Side-chain changes in a minibinder against a Chryseobacterium DUF7674 protein

The site on this DUF7674 domain-containing protein from Chryseobacterium posed a largely polar problem. Its mostly helical surface is rich in lysine and asparagine, with a few hydrophobic side chains among them, so a binder must compete with water for much of what it touches. All structures and binding outcomes below were computational estimates, and none was measured.

Target sequence: MNYVQAVQEIAKAAPEIHSELRKCSTQNAYELIRIFMVQIRKVAGENEPNLLLSYLKKMNKIYKNGDTTIRNALEHTFIYSLDNVATFCNEECKKVIFNTISLDLRQIYSRQIYTSGM

Starting 75-residue binder: PSKSLLRRIIKVLRELAAEQEKHPGDEEYYFNVFKSKFGSQLSDDQIHKAIDVLLELDDDDSDDYLESDLSRLLA

Predicted structure:
């Protein structure tokens, strides 16, 4: 999955951010993932567990199928900010976040928590 | 895993995907469903890999794609 395909996948899951996606710099994977993360943070703060579930499933698919640039952007932008997103959630949405992100993403998150506590 | 087993796993994946809104983020529920249906045929590690496929499953994903993906993951 390249940048253009990732934009299409995100737009499919979150049509309401289409205008923000059009403003994104061409081939800027970090900006792309940040735009989607802002939307995820918004719905997490609104306590919308089903919409949050659908967004997280899309994030998992993008990570699994993404090229090196997309996967790095997901790790460094979304996963590094995951605690901040969770701070805005009730317990149901926190459970959705940490139980829906893939095993690969949970392993990266756990490594960051382990190293940051040192 | 056999093609017959993979097709049964895909059927359960699609059934659970239709029910996820009733059990959002309920990993224990997903694991228990898989364990009850496939516990004699799949290891716990393989069940977790099948759940990873559930967590990324798209309505547009074909059975052929899922069969190929699961065949690699569960090998």
């Amino acid at each position: 999955m390249n940048y253009v395909q990732a934009v299409q996948e995100i737009a499919k899951a979150a049509p309401e951010i289409h205008s923000e996606l059009r403003k994104c710099s061409t081939q800027n994977a970090y900006e792309l993932i940040r735009i989607f993360m802002v939307q995820i943070r918004k719905v997490a703060g609104e306590n919308e567990p089903n919409l949050l579930l659908s967004y997280l499933k899309k994030m998992n698919k993008i990570y699994k199928n993404g090229d090196t640039t997309i996967r790095n952007a997901l790790e460094h932008t979304f996963i590094y900010s995951l605690d901040n997103v969770a701070t805005f959630c009730n317990e149901e949405c926190k459970k959705v976040i940490f139980n829906t992100i893939s095993l690969d993403l949970r392993q990266i998150y756990s490594r960051q928590i382990y190293t940051s506590g040192m | 895993p056999s093609k017959s087993l993979l097709r049964r796993i895909i059927k359960v994946l699609r059934e659970l995907a239709a029910e996820q809104e009733k059990h959002p983020g309920d990993e224990e529920y997903y694991f228990n469903v898989f364990k009850s249906k496939f516990g004699s045929q799949l290891s716990d590690d393989q069940i977790h890999k099948a759940i990873d496929v559930l967590l990324e499953l798209d309505d547009d994903d074909s059975d052929d794609y899922l069969e190929s993906d699961l065949s690699r993951l569960l090998a």

Each variant was made from the template, the best design up to that point. The starting binder could not be placed reliably on the target.

Variant 1. D69N, in binder helix 4, reduced predicted binding. The change replaced a negative charge with a neutral amide, but neither design had a dependable pose, so contacts could not explain the result. The starting design remained the template.

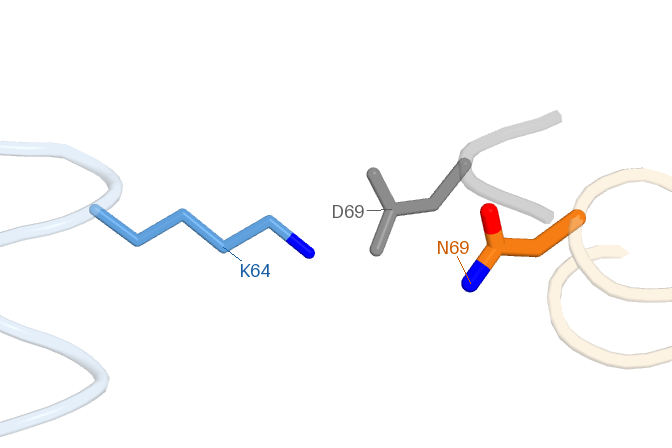
D69N near target K64, with the old side chain in gray, the new one in orange and target residues in blue. Here and below, any dashes link polar atoms that lie close in one sampled model; the text counts only contacts that most of the models share.

Variant 2. With E27Y in helix 2, the binder ranked far higher. It now took a defined position, with Y27 lying against target N99. A broad aromatic ring plausibly offered that amide a better packing surface than a flexible, charged glutamate could. This variant became the template.

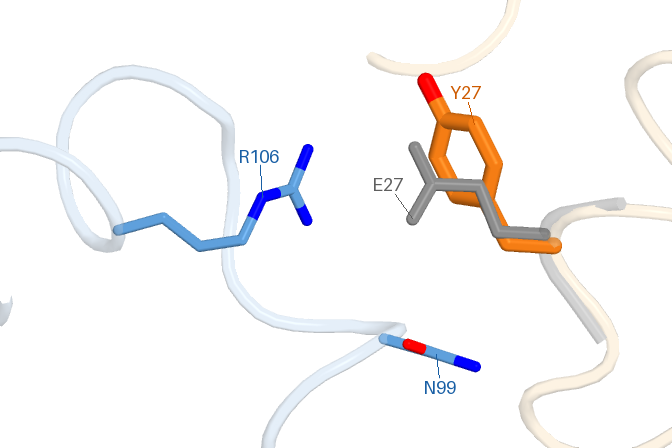
E27Y with target N99 and R106.

Variant 3. P24E, in the loop between helices 1 and 2, was computed to be strongly unfavorable. Proline had rested on target P49, whereas glutamate found no lasting partner. The binder shifted, and its H23 met target P49 and hydrogen-bonded to target N50 and E92. This apparently did not compensate for binder Q20 and Y27 losing their packing on target K57 and N99, respectively.

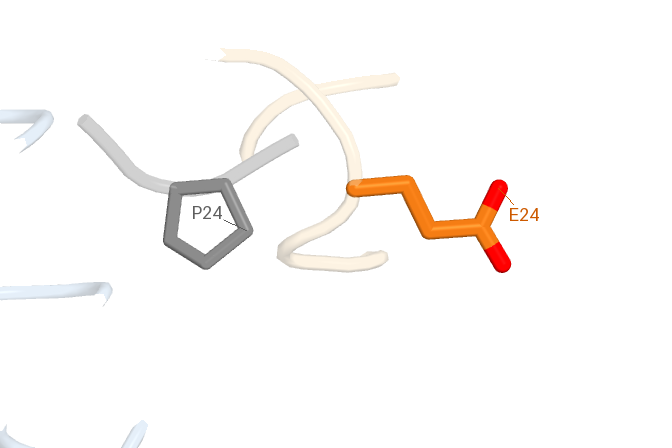
P24E, with the old binder laid onto the new pose and no target residue close enough to draw.

Variant 4. L55I, in helix 3, greatly reduced predicted binding. Both isomers packed against target T100, but the residue's backbone hydrogen bond moved from target N60 to K57. Binder D52 gained a salt bridge to target R106, while binder Q20, Y27 and E56 lost packing on target L53, N99 and N60. Isoleucine branches next to the backbone, which may have altered how the helix sat.

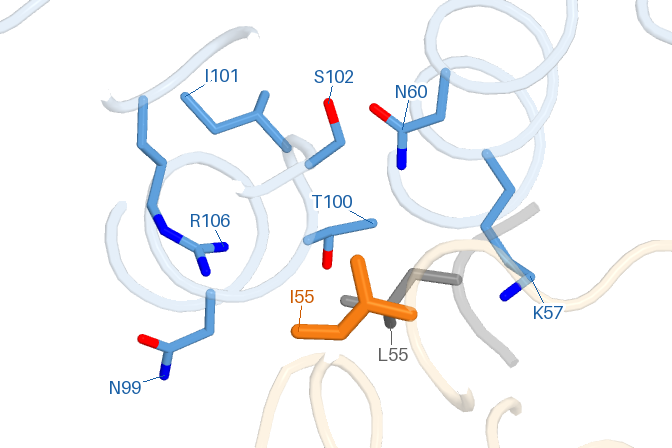
L55I among target K57, N60, T100 and R106.

Variant 5. The loop change P24M ranked far lower than the template. Methionine kept the contact with target P49 and also reached N50 and V96, so the contacts alone did not explain the drop. Taken with P24E, this suggested that proline's restraint on the loop mattered more than added surface.

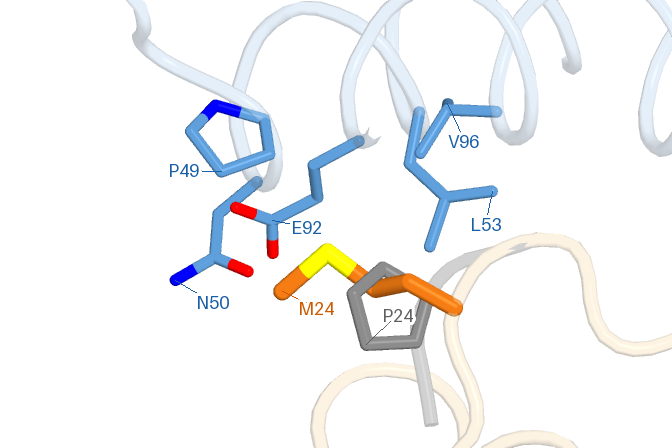
P24M with target P49, N50 and V96.

Variant 6. G25Q, in the same loop, made the design much less likely to bind, by the model. The glycine backbone had hydrogen-bonded to target N99, which glutamine only grazed. Binder P24 gained target V96, but binder Q20 and Y27 came off target K57 and N99. The loop may have needed a backbone shape that glycine adopts most easily.

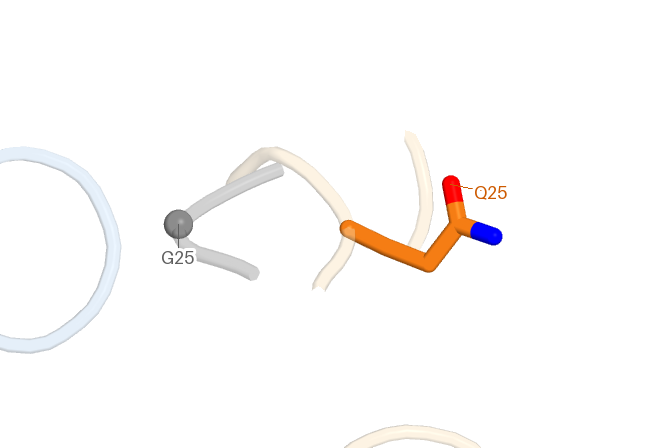
G25Q, with the old binder overlaid on the new pose and no target residue within drawing range.

Variant 7. D26P, also in that loop, was expected to reduce affinity sharply. A marginal contact with target K95 gave way to one with N99. Binder P24 reached target V96, but binder G25 and Y27 lost their hold on target N99, as did binder Q20 on target K57. Proline's ring probably forced an unsuitable loop geometry here.

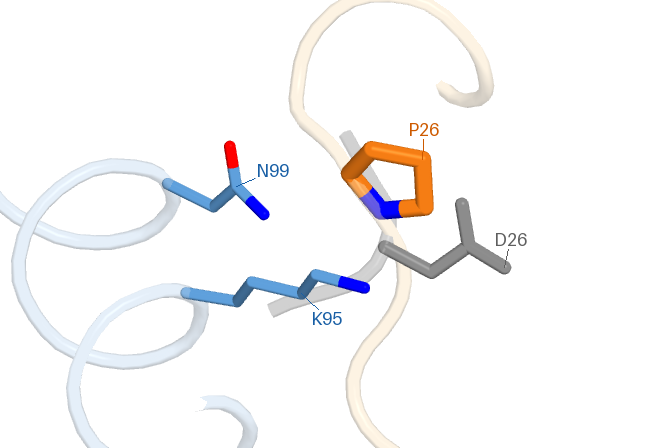
D26P with target K95 and N99.

Variant 8. G25R in the loop was computed to be highly unfavorable. As with glutamine, the backbone hydrogen bond to target N99 disappeared, binder Q20 and Y27 lost the same packing, and binder P24 met target V96. Matching results from a neutral and a charged replacement pointed to the loss of glycine itself.

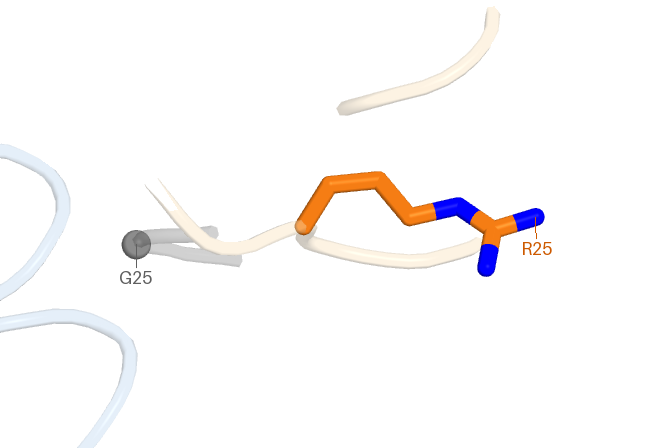
G25R, with the old binder superposed on the new pose and no target residue near enough to show.

Variant 9. After E56P in helix 3, predicted binding fell steeply. Glutamate had lain against target N60, K61 and K64, forming a salt bridge with the last. With proline, no reliable pose remained. Besides removing the charge, proline lacks a backbone amide hydrogen and may have distorted the helix.

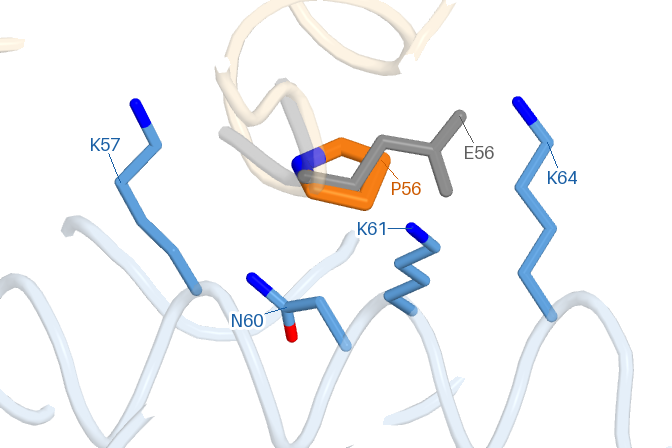
E56P with target K57, N60, K61 and K64.

Variant 10. Y65F, in helix 4, ranked lower. Tyrosine had brushed target K64 and N65, while phenylalanine held no consistent contact, and binder E56 no longer packed against target N60. The hydroxyl seemed to suit this polar edge, and tyrosine was retained.

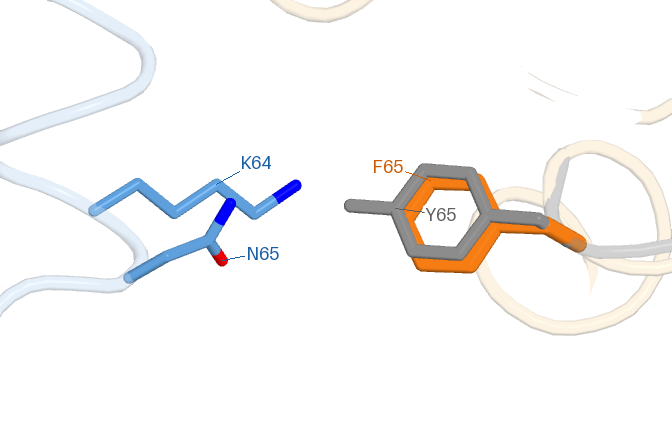
Y65F with target K64 and N65.

Variant 11. Y27F, in helix 2, left the design far less likely to bind, by the model. Tyrosine had packed against target N99, and without its hydroxyl the binder's placement became uncertain. An aromatic ring alone was evidently insufficient, although no specific hydrogen bond accounted for the difference.

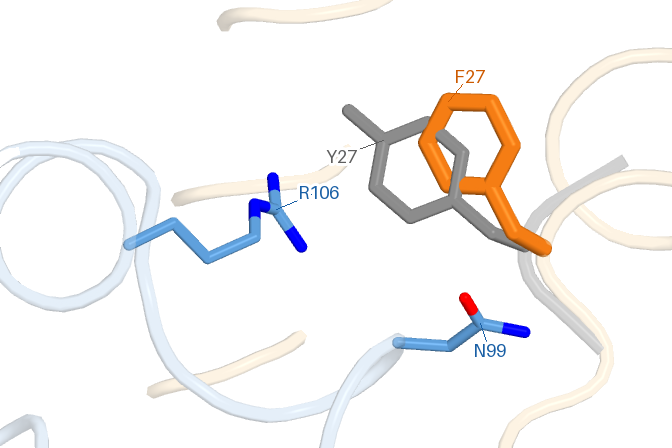
Y27F with target N99 and R106.

Variant 12. K49R in helix 3 and L73E in helix 4 together improved predicted binding. Neither lysine nor arginine at binder position 49 engaged the target steadily. At position 73, leucine's glancing contact with target K64 became a salt bridge. That charge pairing was a plausible contributor, but neither change was tested alone. Both entered the template.

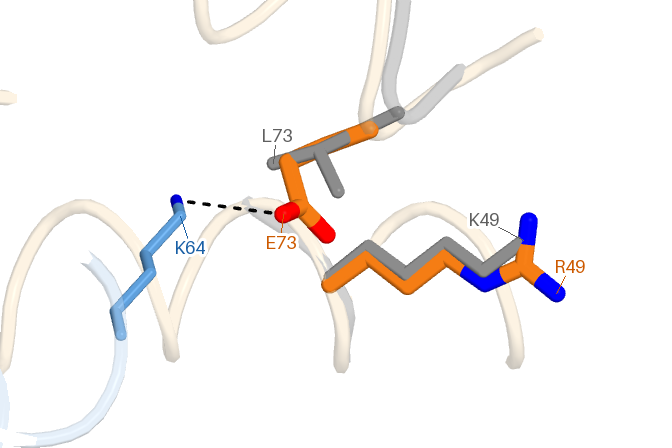
L73E and K49R, with target K64.

Variant 13. L54R, in helix 3, was computed to be very unfavorable. Leucine had only skimmed target K57, yet with arginine the binder had no trustworthy pose. A positive charge near that lysine may have been repelled, or leucine may have supported the binder's own fold.

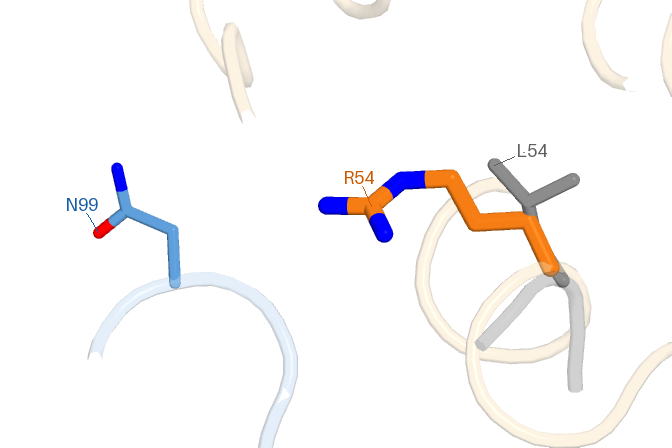
L54R with target N99.

Variant 14. E56S, in helix 3, was expected to enhance affinity. Glutamate had packed against target K61 and K64 and paired with the charge of K64. Serine instead sat against target N60 and K61 and hydrogen-bonded to K64. Binder D58 gained packing on target K61, although binder E73 lost its salt bridge. The shorter polar side chain perhaps allowed a closer fit, and it was carried forward.

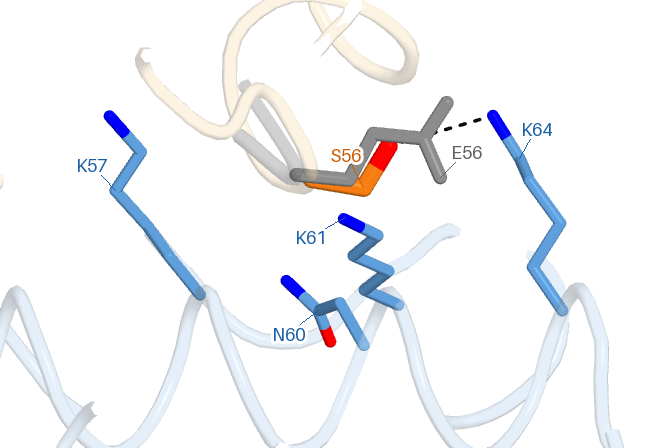
E56S with target K57, N60, K61 and K64.

Variant 15. The loop change D26Q reduced predicted binding. Aspartate's faint contact with target K95 was lost, and glutamine made no stable replacement. Both substitutions tried here removed a negative charge, so weak attraction to that lysine, or aspartate's suitability for turns, may have mattered.

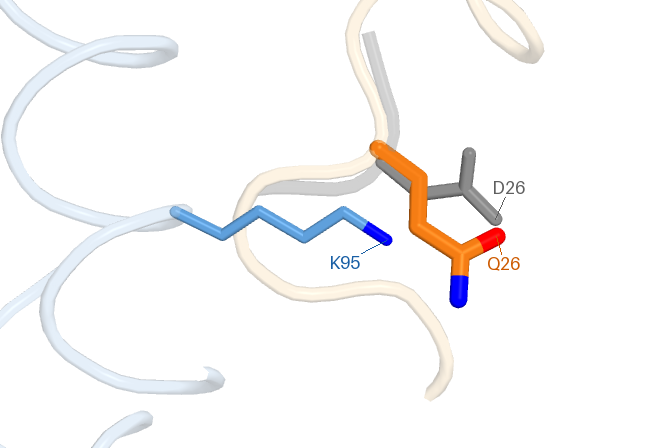
D26Q with target K95.

Variant 16. With L55N in helix 3, the design ranked higher and became the template. Like leucine, asparagine packed against target T100 and made the backbone hydrogen bond to target N60, so the contacts did not explain the gain. A small amide may have suited the polar surroundings while avoiding isoleucine's branching beside the backbone.

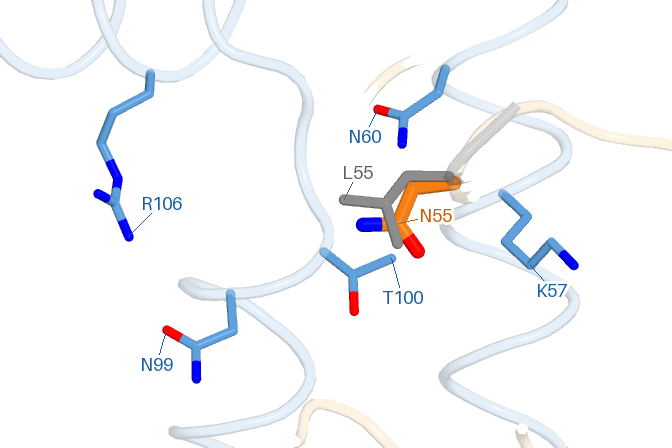
L55N among target K57, N60, N99 and T100.

Variant 17. R49M, in helix 3, left predicted binding essentially unchanged. Both side chains made only slight contact with target L103, suggesting that charge mattered little at this peripheral position. The template kept arginine.

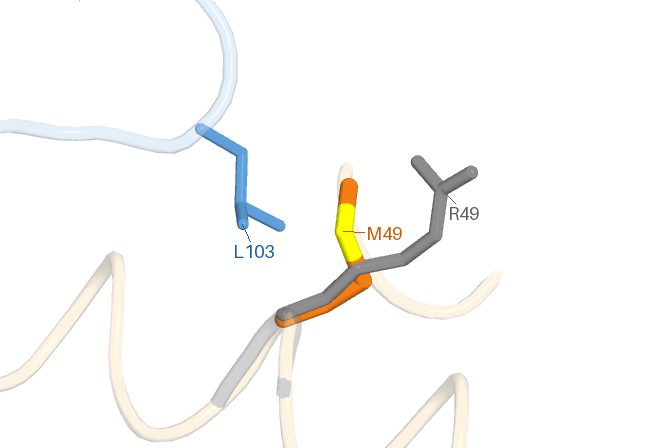
R49M with target L103.

Variant 18. L54F, in helix 3, was computed to be unfavorable. A light touch on target K57 became a backbone hydrogen bond, and binder N55 gained a hydrogen bond to the backbone of target N99. These additions did not account for the decline. Like arginine, phenylalanine may have fitted poorly in leucine's place, and it was not kept.

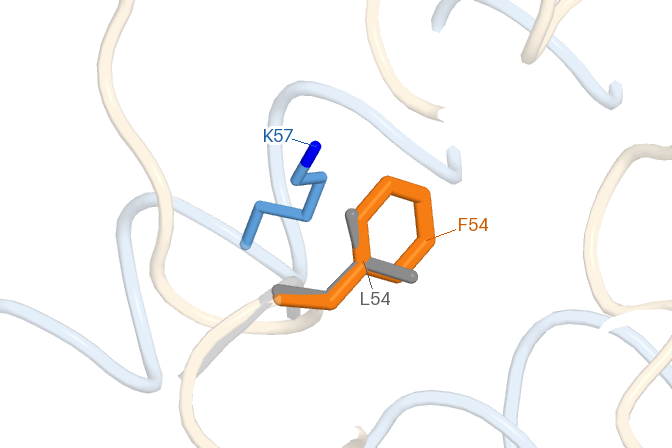
L54F with target K57.

The best design overall was variant 16, which carried E27Y, K49R, L55N, E56S and L73E. It ranked far above the start, and its interface was predicted with confidence.

Final sequence: PSKSLLRRIIKVLRELAAEQEKHPGDYEYYFNVFKSKFGSQLSDDQIHRAIDVLNSLDDDDSDDYLESDLSRELA

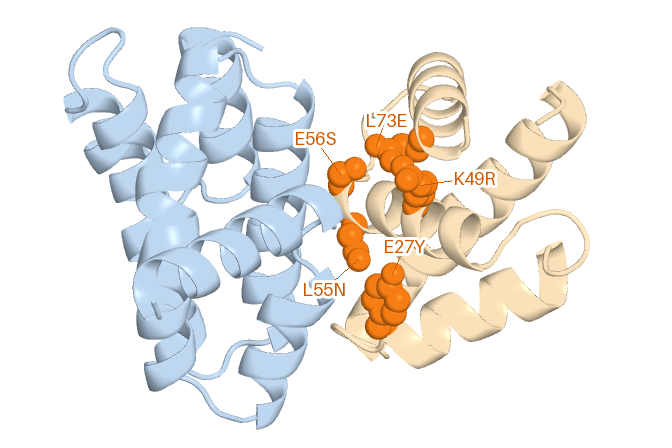
The whole final complex, with the target in pale blue, the binder in pale orange and side chains that differ from the start as orange spheres.

For this target, the predictions favored a binder with tyrosine at 27 and glycine at 25, both engaging target N99, and proline at 24 on target P49. In helix 3 they favored small polar side chains, with binder N55 at target N60 and T100 and binder S56 at target N60, K61 and K64. Binder Q20 on target L53 and K57, binder E21 on target N50 and binder D52 on target S102 and L103 extended the modelled interface, but were never varied.

Acidic groups faced the lysines in the final model, where binder D58 paired with target K58 and K61, binder D60 with target K12, binder D61 with target K61 and binder D69 with target K64. Of these aspartates only D69 was tested, and D58 also lay near the like charge of target E9. Binder Y65 hydrogen-bonded to target N65.

The predictions disfavored replacing binder residues 24 to 26, removing the hydroxyl from Y27 or Y65, neutralizing D69, enlarging L54, and placing isoleucine at 55 or proline at 56. They appeared to reward loop shape and polar fit more than additional contacts.